Q: What surface of the target does this nanobody cover?

A: The target is PTS sugar transporter subunit IIA from a Phycisphaerae bacterium. The nanobody uses CDR3 and CDR2 to cover a largely hydrophobic patch where a helix meets neighboring loops, with charged residues around the rim. The structures and outcomes here are all computed predictions, untested by experiment.

Q: Here are the sequences, numbered sequentially along each chain rather than by an antibody scheme.

Target: MTELTEYLTPERVVVLKSVTKADALGELVDVLVATDGGVSAEELIKEVWKREDLMSTGIGNGLAIPHVRMSGIRLAAMVVGVSRAGIDDYESLDKKPVHIIVLIAAPEGAHETYIRMLAKVADVLKEDTLRQAAIEADEPATIHRILTEGKA

Starting nanobody: QVQLQESGGGLVQAGGSLRLSCTVSGRTSSDYYLGWFRQAAGKGREFVAAMSWSDGGAYHTDSVKGRFTISKDSAKNTMYLQMNSLKPEDTAVYYCAHDDNFFVLLLNSNITNWGQGTQVTVSS

Predicted starting complex, target first:
């Protein structure tokens, strides 16, 4: 059982249909908004791009962690999208496609909670075997189990 | 260009304390992260602790939680690592590192901005 169980619900895990960075981020924002009715999709995607335009959140090893803190969010939320084919136009530190996108949205001023969420995601996704298993899974429920149970 | 300078290392008996410093220059905004890493002889560099420069949010690896405390003095552009209850297994060269992305520090991956390192030796 990983500490991600605290932040990641099954309905916030998706297999991405998108093939571009822009479409993938939109898809994940739509999932977050659909599962948290208090957040404006238009405001959220705008804030995500504001952060991405400063520097891409593609951090290598097939991972990207788009993240925002904004006043319209009451509770920190996490959405995970997985692309087996990879998102090629998501600029990443190692110049390879992004396969797992973790969207994190947190209340403004919630810096310690935000940092803890980031650290817990990193602890799980640092394991090569877990990342590869998640990338190759065909169903959101399987991805959720892999990430929350810490087992391929 | 970010420049990092560590100091404060030394020799200390088990159970003792040390305070490391990392002075940062070359940044004009506060939207970055600093971390402490350590490298024991014959081992890779491992993550110890990190913080957000803008708001002071901090994270410590489990093996040092409760014993080490990361902090900052913004007026001096300095990050600290207060190390208490030191054990022989804490013996290492300690490095500070910088990145604009916290995950880069946490994953210990693709980090390019390192200090020179400071030796901490804990005798039994």
């Amino acid at each position: 059982m990983t500490e991600l169980t605290e932040y990641l619900t099954p309905e916030r895990v998706v297999v991405l249909k998108s093939v571009t960075k822009a479409d993938a981020l939109g898809e994940l924002v739509d999932v977050l908004v659909a599962t948290d009715g208090g957040v404006s999709a238009e405001e959220l995607i705008k804030e995500v791009w504001k952060r991405e335009d400063l520097m891409s959140t593609g951090i290598g090893n097939g991972l990207a962690i788009p993240h925002v803190r904004m006043s319209g969010i009451r509770l920190a939320a996490m959405v995970v999208g997985v692309s087996r084919a990879g998102i090629d136009d998501y600029e990443s530190l190692d110049k390879k496609p992004v396969h797992i996108i973790v969207l994190i949205a947190a209340p403004e001023g919630a810096h310690e909670t935000y940092i803890r969420m980031l650290a817990k995601v990193a602890d799980v996704l640092k394991e090569d075997t877990l990342r590869q298993a998640a990338i190759e899974a065909d169903e959101p429920a399987t991805i959720h189990r892999i990430l929350t149970e810490g087992k391929a | 260009q970010v420049q990092l300078q560590e100091s404060g290392g030394g020799l200390v008996q088990a159970g003792g304390s040390l305070r490391l410093s990392c002075t940062v220059s070359g940044r004009t905004s506060s939207d970055y992260y600093l971390g402490w890493f350590r490298q024991a002889a014959g081992k890779g560099r491992e993550f110890v602790a990190a913080m957000s420069w803008s708001d002071g949010g901090a994270y410590h690896t489990d093996s040092v939680k409760g014993r080490f405390t990361i902090s900052k003095d913004s007026a001096k552009n300095t990050m600290y690592l207060q190390m208490n209850s030191l054990k022989p297994e804490d013996t290492a060269v300690y490095y500070c590192a910088h990145d604009d992305n916290f995950f880069v520090l946490l994953l210990n991956s693709n980090i390019t901005n390192w200090g020179q390192g400071t030796q901490v030796t804990v005798s039994s």

The first trial is L107→M/S109→T in CDR3. Binder L107 rests against target I59, A122 and K126, while S109 only grazes target N61. What happens?

A: Predicted affinity increases, and the pair enters the working design. M107 keeps the leucine's partners and adds target L63 and L125. T109 still grazes N61, and binder L106 loses target A122. The longer, flexible methionine may reach further between helix and loop, but neither edit is tested alone.

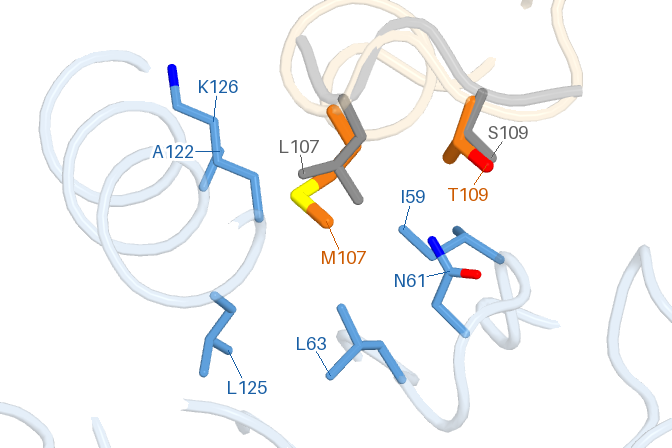
L107→M/S109→T near target I59, N61, L63, A122, L125 and K126, with old side chains in gray, new ones in orange and target residues in blue. The close-ups each come from a single predicted structure, whose polar contacts are dashed; the text counts only contacts that most of the models share.

Q: Next is F102→M. The phenylalanine lies against I115 and L118 on the target helix.

A: The edit is predicted to be helpful and is carried forward. M102 touches the same residues, so the contacts don't explain the gain. A flexible chain may simply fit there more easily than a rigid ring.

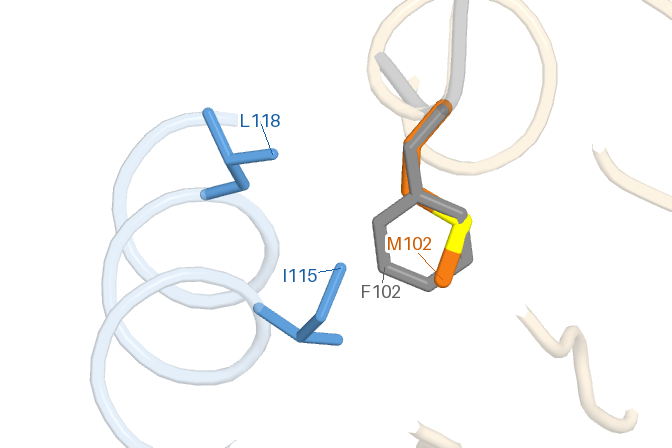
F102→M beside target I115 and L118.

Q: What about T112→D? This CDR3 threonine makes no lasting contact with the target.

A: It is predicted to be harmless, with no real gain, so T112 stays. The aspartate finds no steady partner either, which probably explains the indifference.

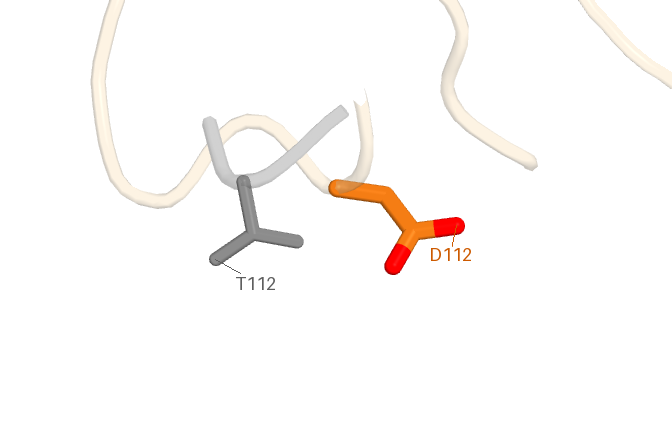
T112→D, with no target residue close enough to be drawn.

Q: Binder L106 sits against target L118 and A119. How does L106→Y fare?

A: It scores far below the working design. The tyrosine touches target A119, A122 and D123, hydrogen bonding to D123, but leaves L118. Binder Y59 gains target R116, while M107 loses target L63 and L125, and T109 loses a hydrogen bond to N61. Accommodating the hydroxyl may pull the ring away from L118 and unsettle nearby packing.

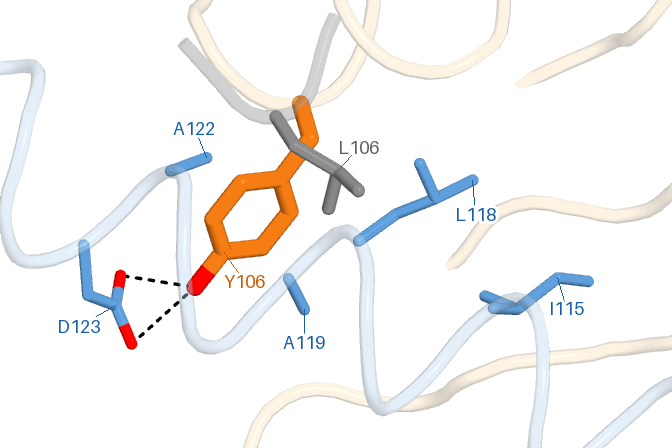
L106→Y with target I115, L118, A119, A122 and D123.

Q: And V104→F/L106→D? Binder V104 touches target I59, and L106 again starts against L118 and A119.

A: The predicted effect is negative, and the nanobody shifts position. F104 has no stable contact, D106 moves to target I59, and binder F103 loses target I65, V121 and A122. Binder D31 gains a salt bridge to target R69, and binder Y33 hydrogen bonds to R69 and H111. A charge on the hydrophobic patch is a plausible cause, though the bulkier residue at 104 could also contribute.

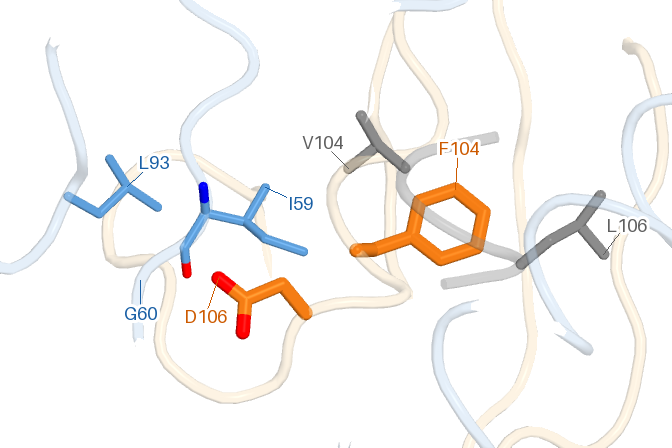
V104→F/L106→D near target I59, G60 and L93, with the old binder laid onto the new pose.

Q: What does L106→I do to that same contact with target L118 and A119?

A: Predicted affinity decreases sharply. The isoleucine keeps only A119, and binder M107 loses target L63. Isoleucine branches closer to the backbone than leucine, which may keep it from reaching L118. Hydrophobicity alone seems insufficient here.

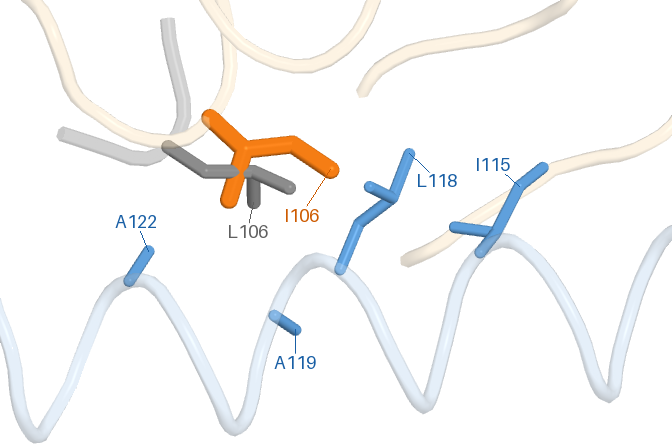
L106→I with target I115, L118, A119 and A122.

Q: Binder F103 nestles among target I59, I65, L118, V121 and A122. What comes of F103→L?

A: It is disfavored by the calculation. The leucine retains I59, I65 and L118 but loses V121 and A122. Whether those losses cause the decline is unclear from this trial.

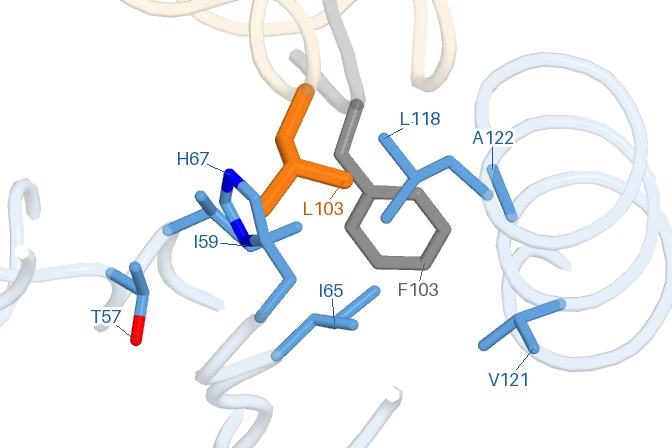
F103→L among target I59, I65, L118, V121 and A122.

Q: How about F103→S, in that same hydrophobic pocket?

A: It scores about level with the working design, which keeps F103. The serine touches only target I59. It gives up more than leucine does yet fares better, so the contacts don't account for these results.

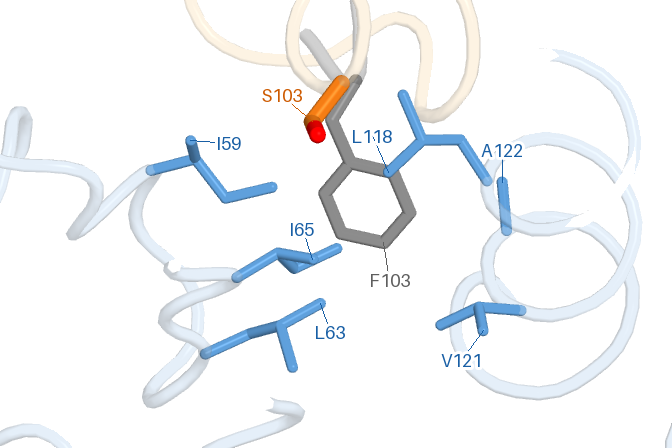
F103→S with target I59, L63, I65, L118, V121 and A122.

Q: Now F103→M/M107→T. F103 occupies that pocket, and binder M107 spans target I59, L63, A122, L125 and K126.

A: The pair is predicted to be very harmful. M103 keeps target I59, I65 and L118, while T107 keeps just I59 and A122. Binder M102 loses L118, V104 loses I59, and T109 loses its hydrogen bond to N61. Binder K65 also comes near target R116, a like charge. Threonine may be too short for the site at 107, but the blame can't be assigned to either edit alone.

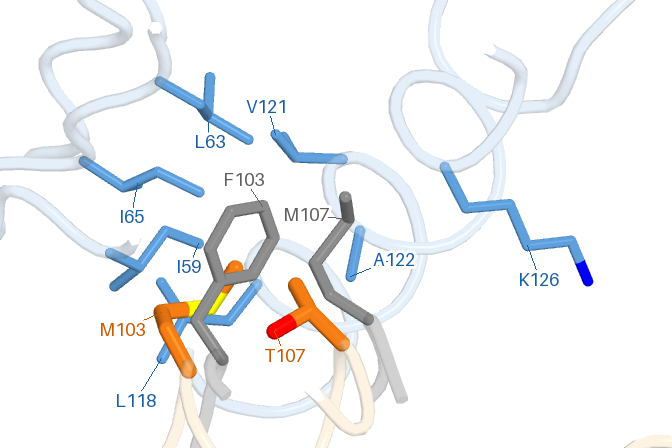
F103→M/M107→T with target I59, L63, I65, L118, V121, A122 and K126.

Q: In CDR2, binder Y59 leans on target A119. What is the result of Y59→R?

A: The calculation strongly disfavors it. The arginine still touches A119 and forms a salt bridge with target D123, while binder M107 loses target L63. A flat ring may cover this part of the helix better, and an exposed salt bridge often gains little because water competes for both charges.

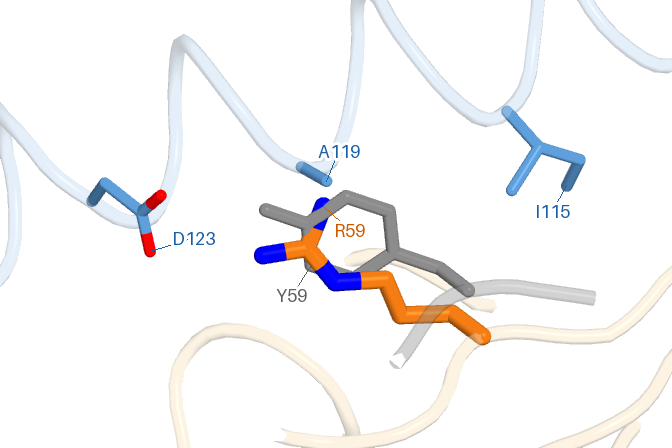
Y59→R with target I115, A119 and D123.

Q: What about F103→P, replacing the ring that lies between target I59, I65 and the helix?

A: Predicted affinity is essentially unchanged, and the edit is not kept. The proline touches only I65, and binder M107 loses target L125. Binder N101 gains hydrogen bonds to target R51 and the backbone of S56, along with contact to I59, which may offset the losses.

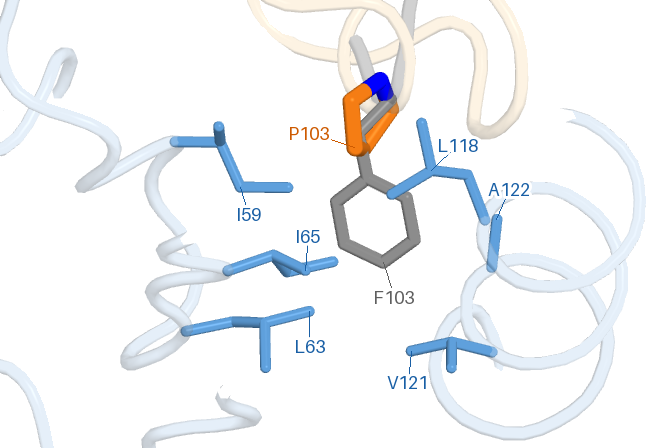
F103→P with target I59, L63, I65, L118, V121 and A122.

Q: Binder D100 rests against target M55. Does D100→S matter?

A: The predicted effect is neutral, so D100 remains. The serine only brushes M55, suggesting that neither this contact nor the negative charge contributes much.

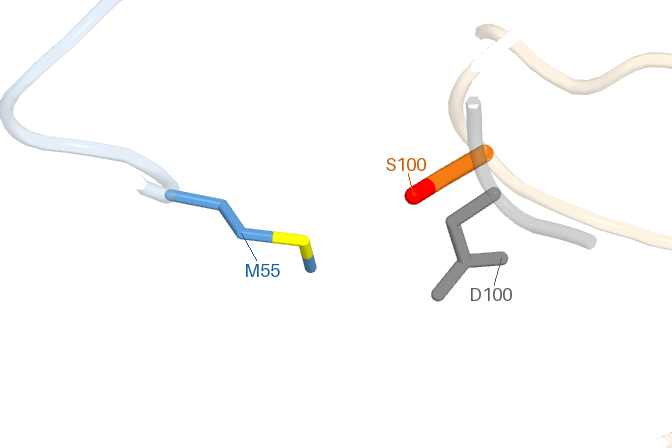
D100→S beside target M55.

Q: What happens with L106→F, where the leucine touches target L118 and A119?

A: It scores above the working design and is adopted. The phenylalanine keeps both contacts and adds target I115. Binder Y59 gains contact with target R116 and a hydrogen bond to K120, while M102 loses L118. A ring without tyrosine's hydroxyl seems able to lie along the hydrophobic face of the helix. Of the replacements tried here, only this one retains L118.

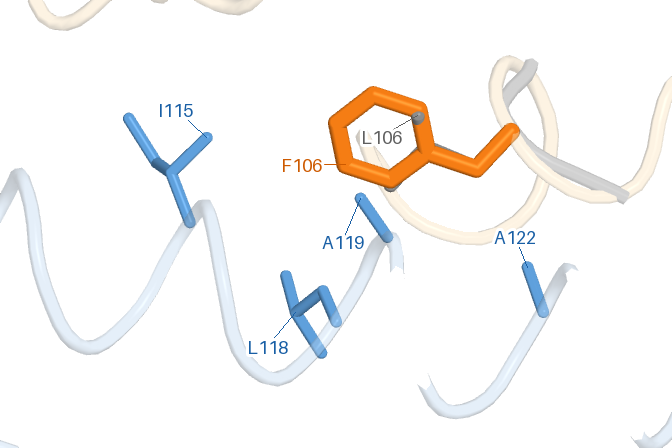
L106→F with target I115, L118, A119 and A122.

Q: Binder G57, in CDR2, makes only faint contact with target I115. What does G57→Q bring?

A: The predicted effect is positive, and Q57 joins the working design. The glutamine lies against target H111, E112 and I115, although binder D55 loses its salt bridge to target R69. A long, neutral, polar side chain probably suits this partly charged rim, covering surface that glycine leaves open.

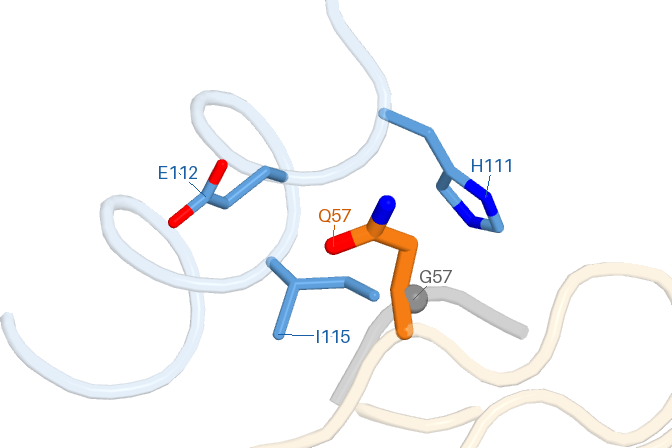
G57→Q with target H111, E112 and I115.

Q: And F103→A, with the ring still among target I59, I65, L118, V121 and A122?

A: The calculation shows little difference, and F103 is retained. The alanine touches I59 and L118, and binder M102 regains L118, perhaps compensating in part. As with serine and proline, a small residue is tolerated, while leucine's poorer showing remains unexplained.

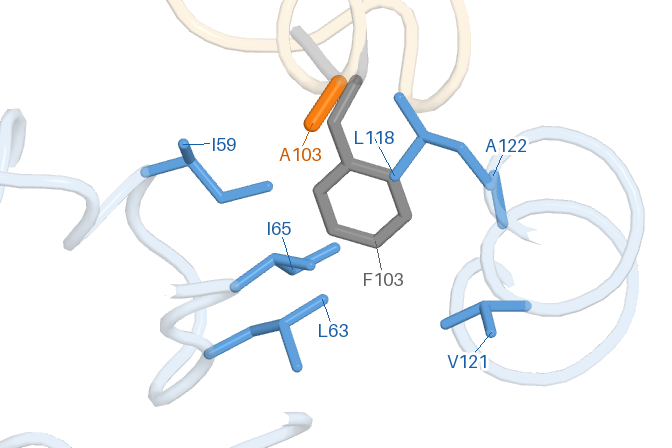
F103→A with target I59, L63, I65, L118, V121 and A122.

Q: Which design comes out best overall?

A: The one carrying G57→Q/F102→M/L106→F/M107 and T109, the last two coming from the first trial. It scores far above the starting nanobody, and its interface is predicted with confidence.

Final nanobody: QVQLQESGGGLVQAGGSLRLSCTVSGRTSSDYYLGWFRQAAGKGREFVAAMSWSDGQAYHTDSVKGRFTISKDSAKNTMYLQMNSLKPEDTAVYYCAHDDNMFVLFMNTNITNWGQGTQVTVSS

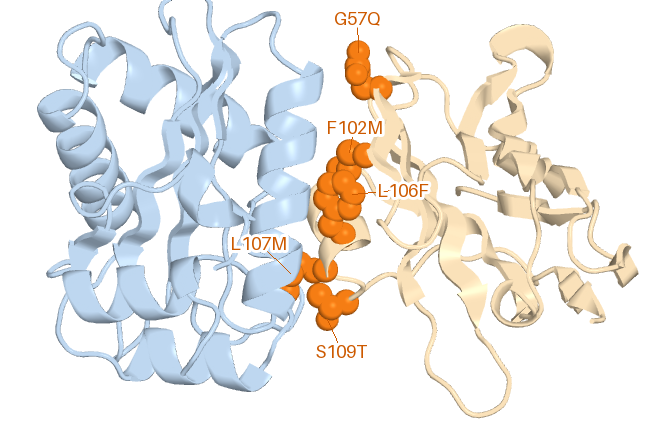
The whole final complex, with the target in pale blue, the binder in pale orange and side chains that differ from the start as orange spheres.

Q: What does this target want from a binder?

A: The predictions favor well-shaped hydrophobic side chains from CDR3: phenylalanine at binder 106 against target I115, L118 and A119, and methionine at 102 against I115. Methionine at 107, reaching target I59, L63 and L125, also appears to suit, though it is only changed alongside other edits. Binder 103 accepts phenylalanine or a small residue, so its many contacts overstate its predicted importance.

Around this core, the predictions favor glutamine at binder 57 and tyrosine at 59. Binder T109 and N110 supply hydrogen bonds to target N61 and the I59 backbone in the final model, while the edits at binder 100 and 112 make little difference.

They disfavor isoleucine or tyrosine at binder 106, leucine at 103 and arginine at 59, as well as the pairs V104→F/L106→D and F103→M/M107→T. Both new polar bonds to target D123 come with much lower predicted affinity, so preserving the hydrophobic fit along the helix looks more valuable than reaching for that charge.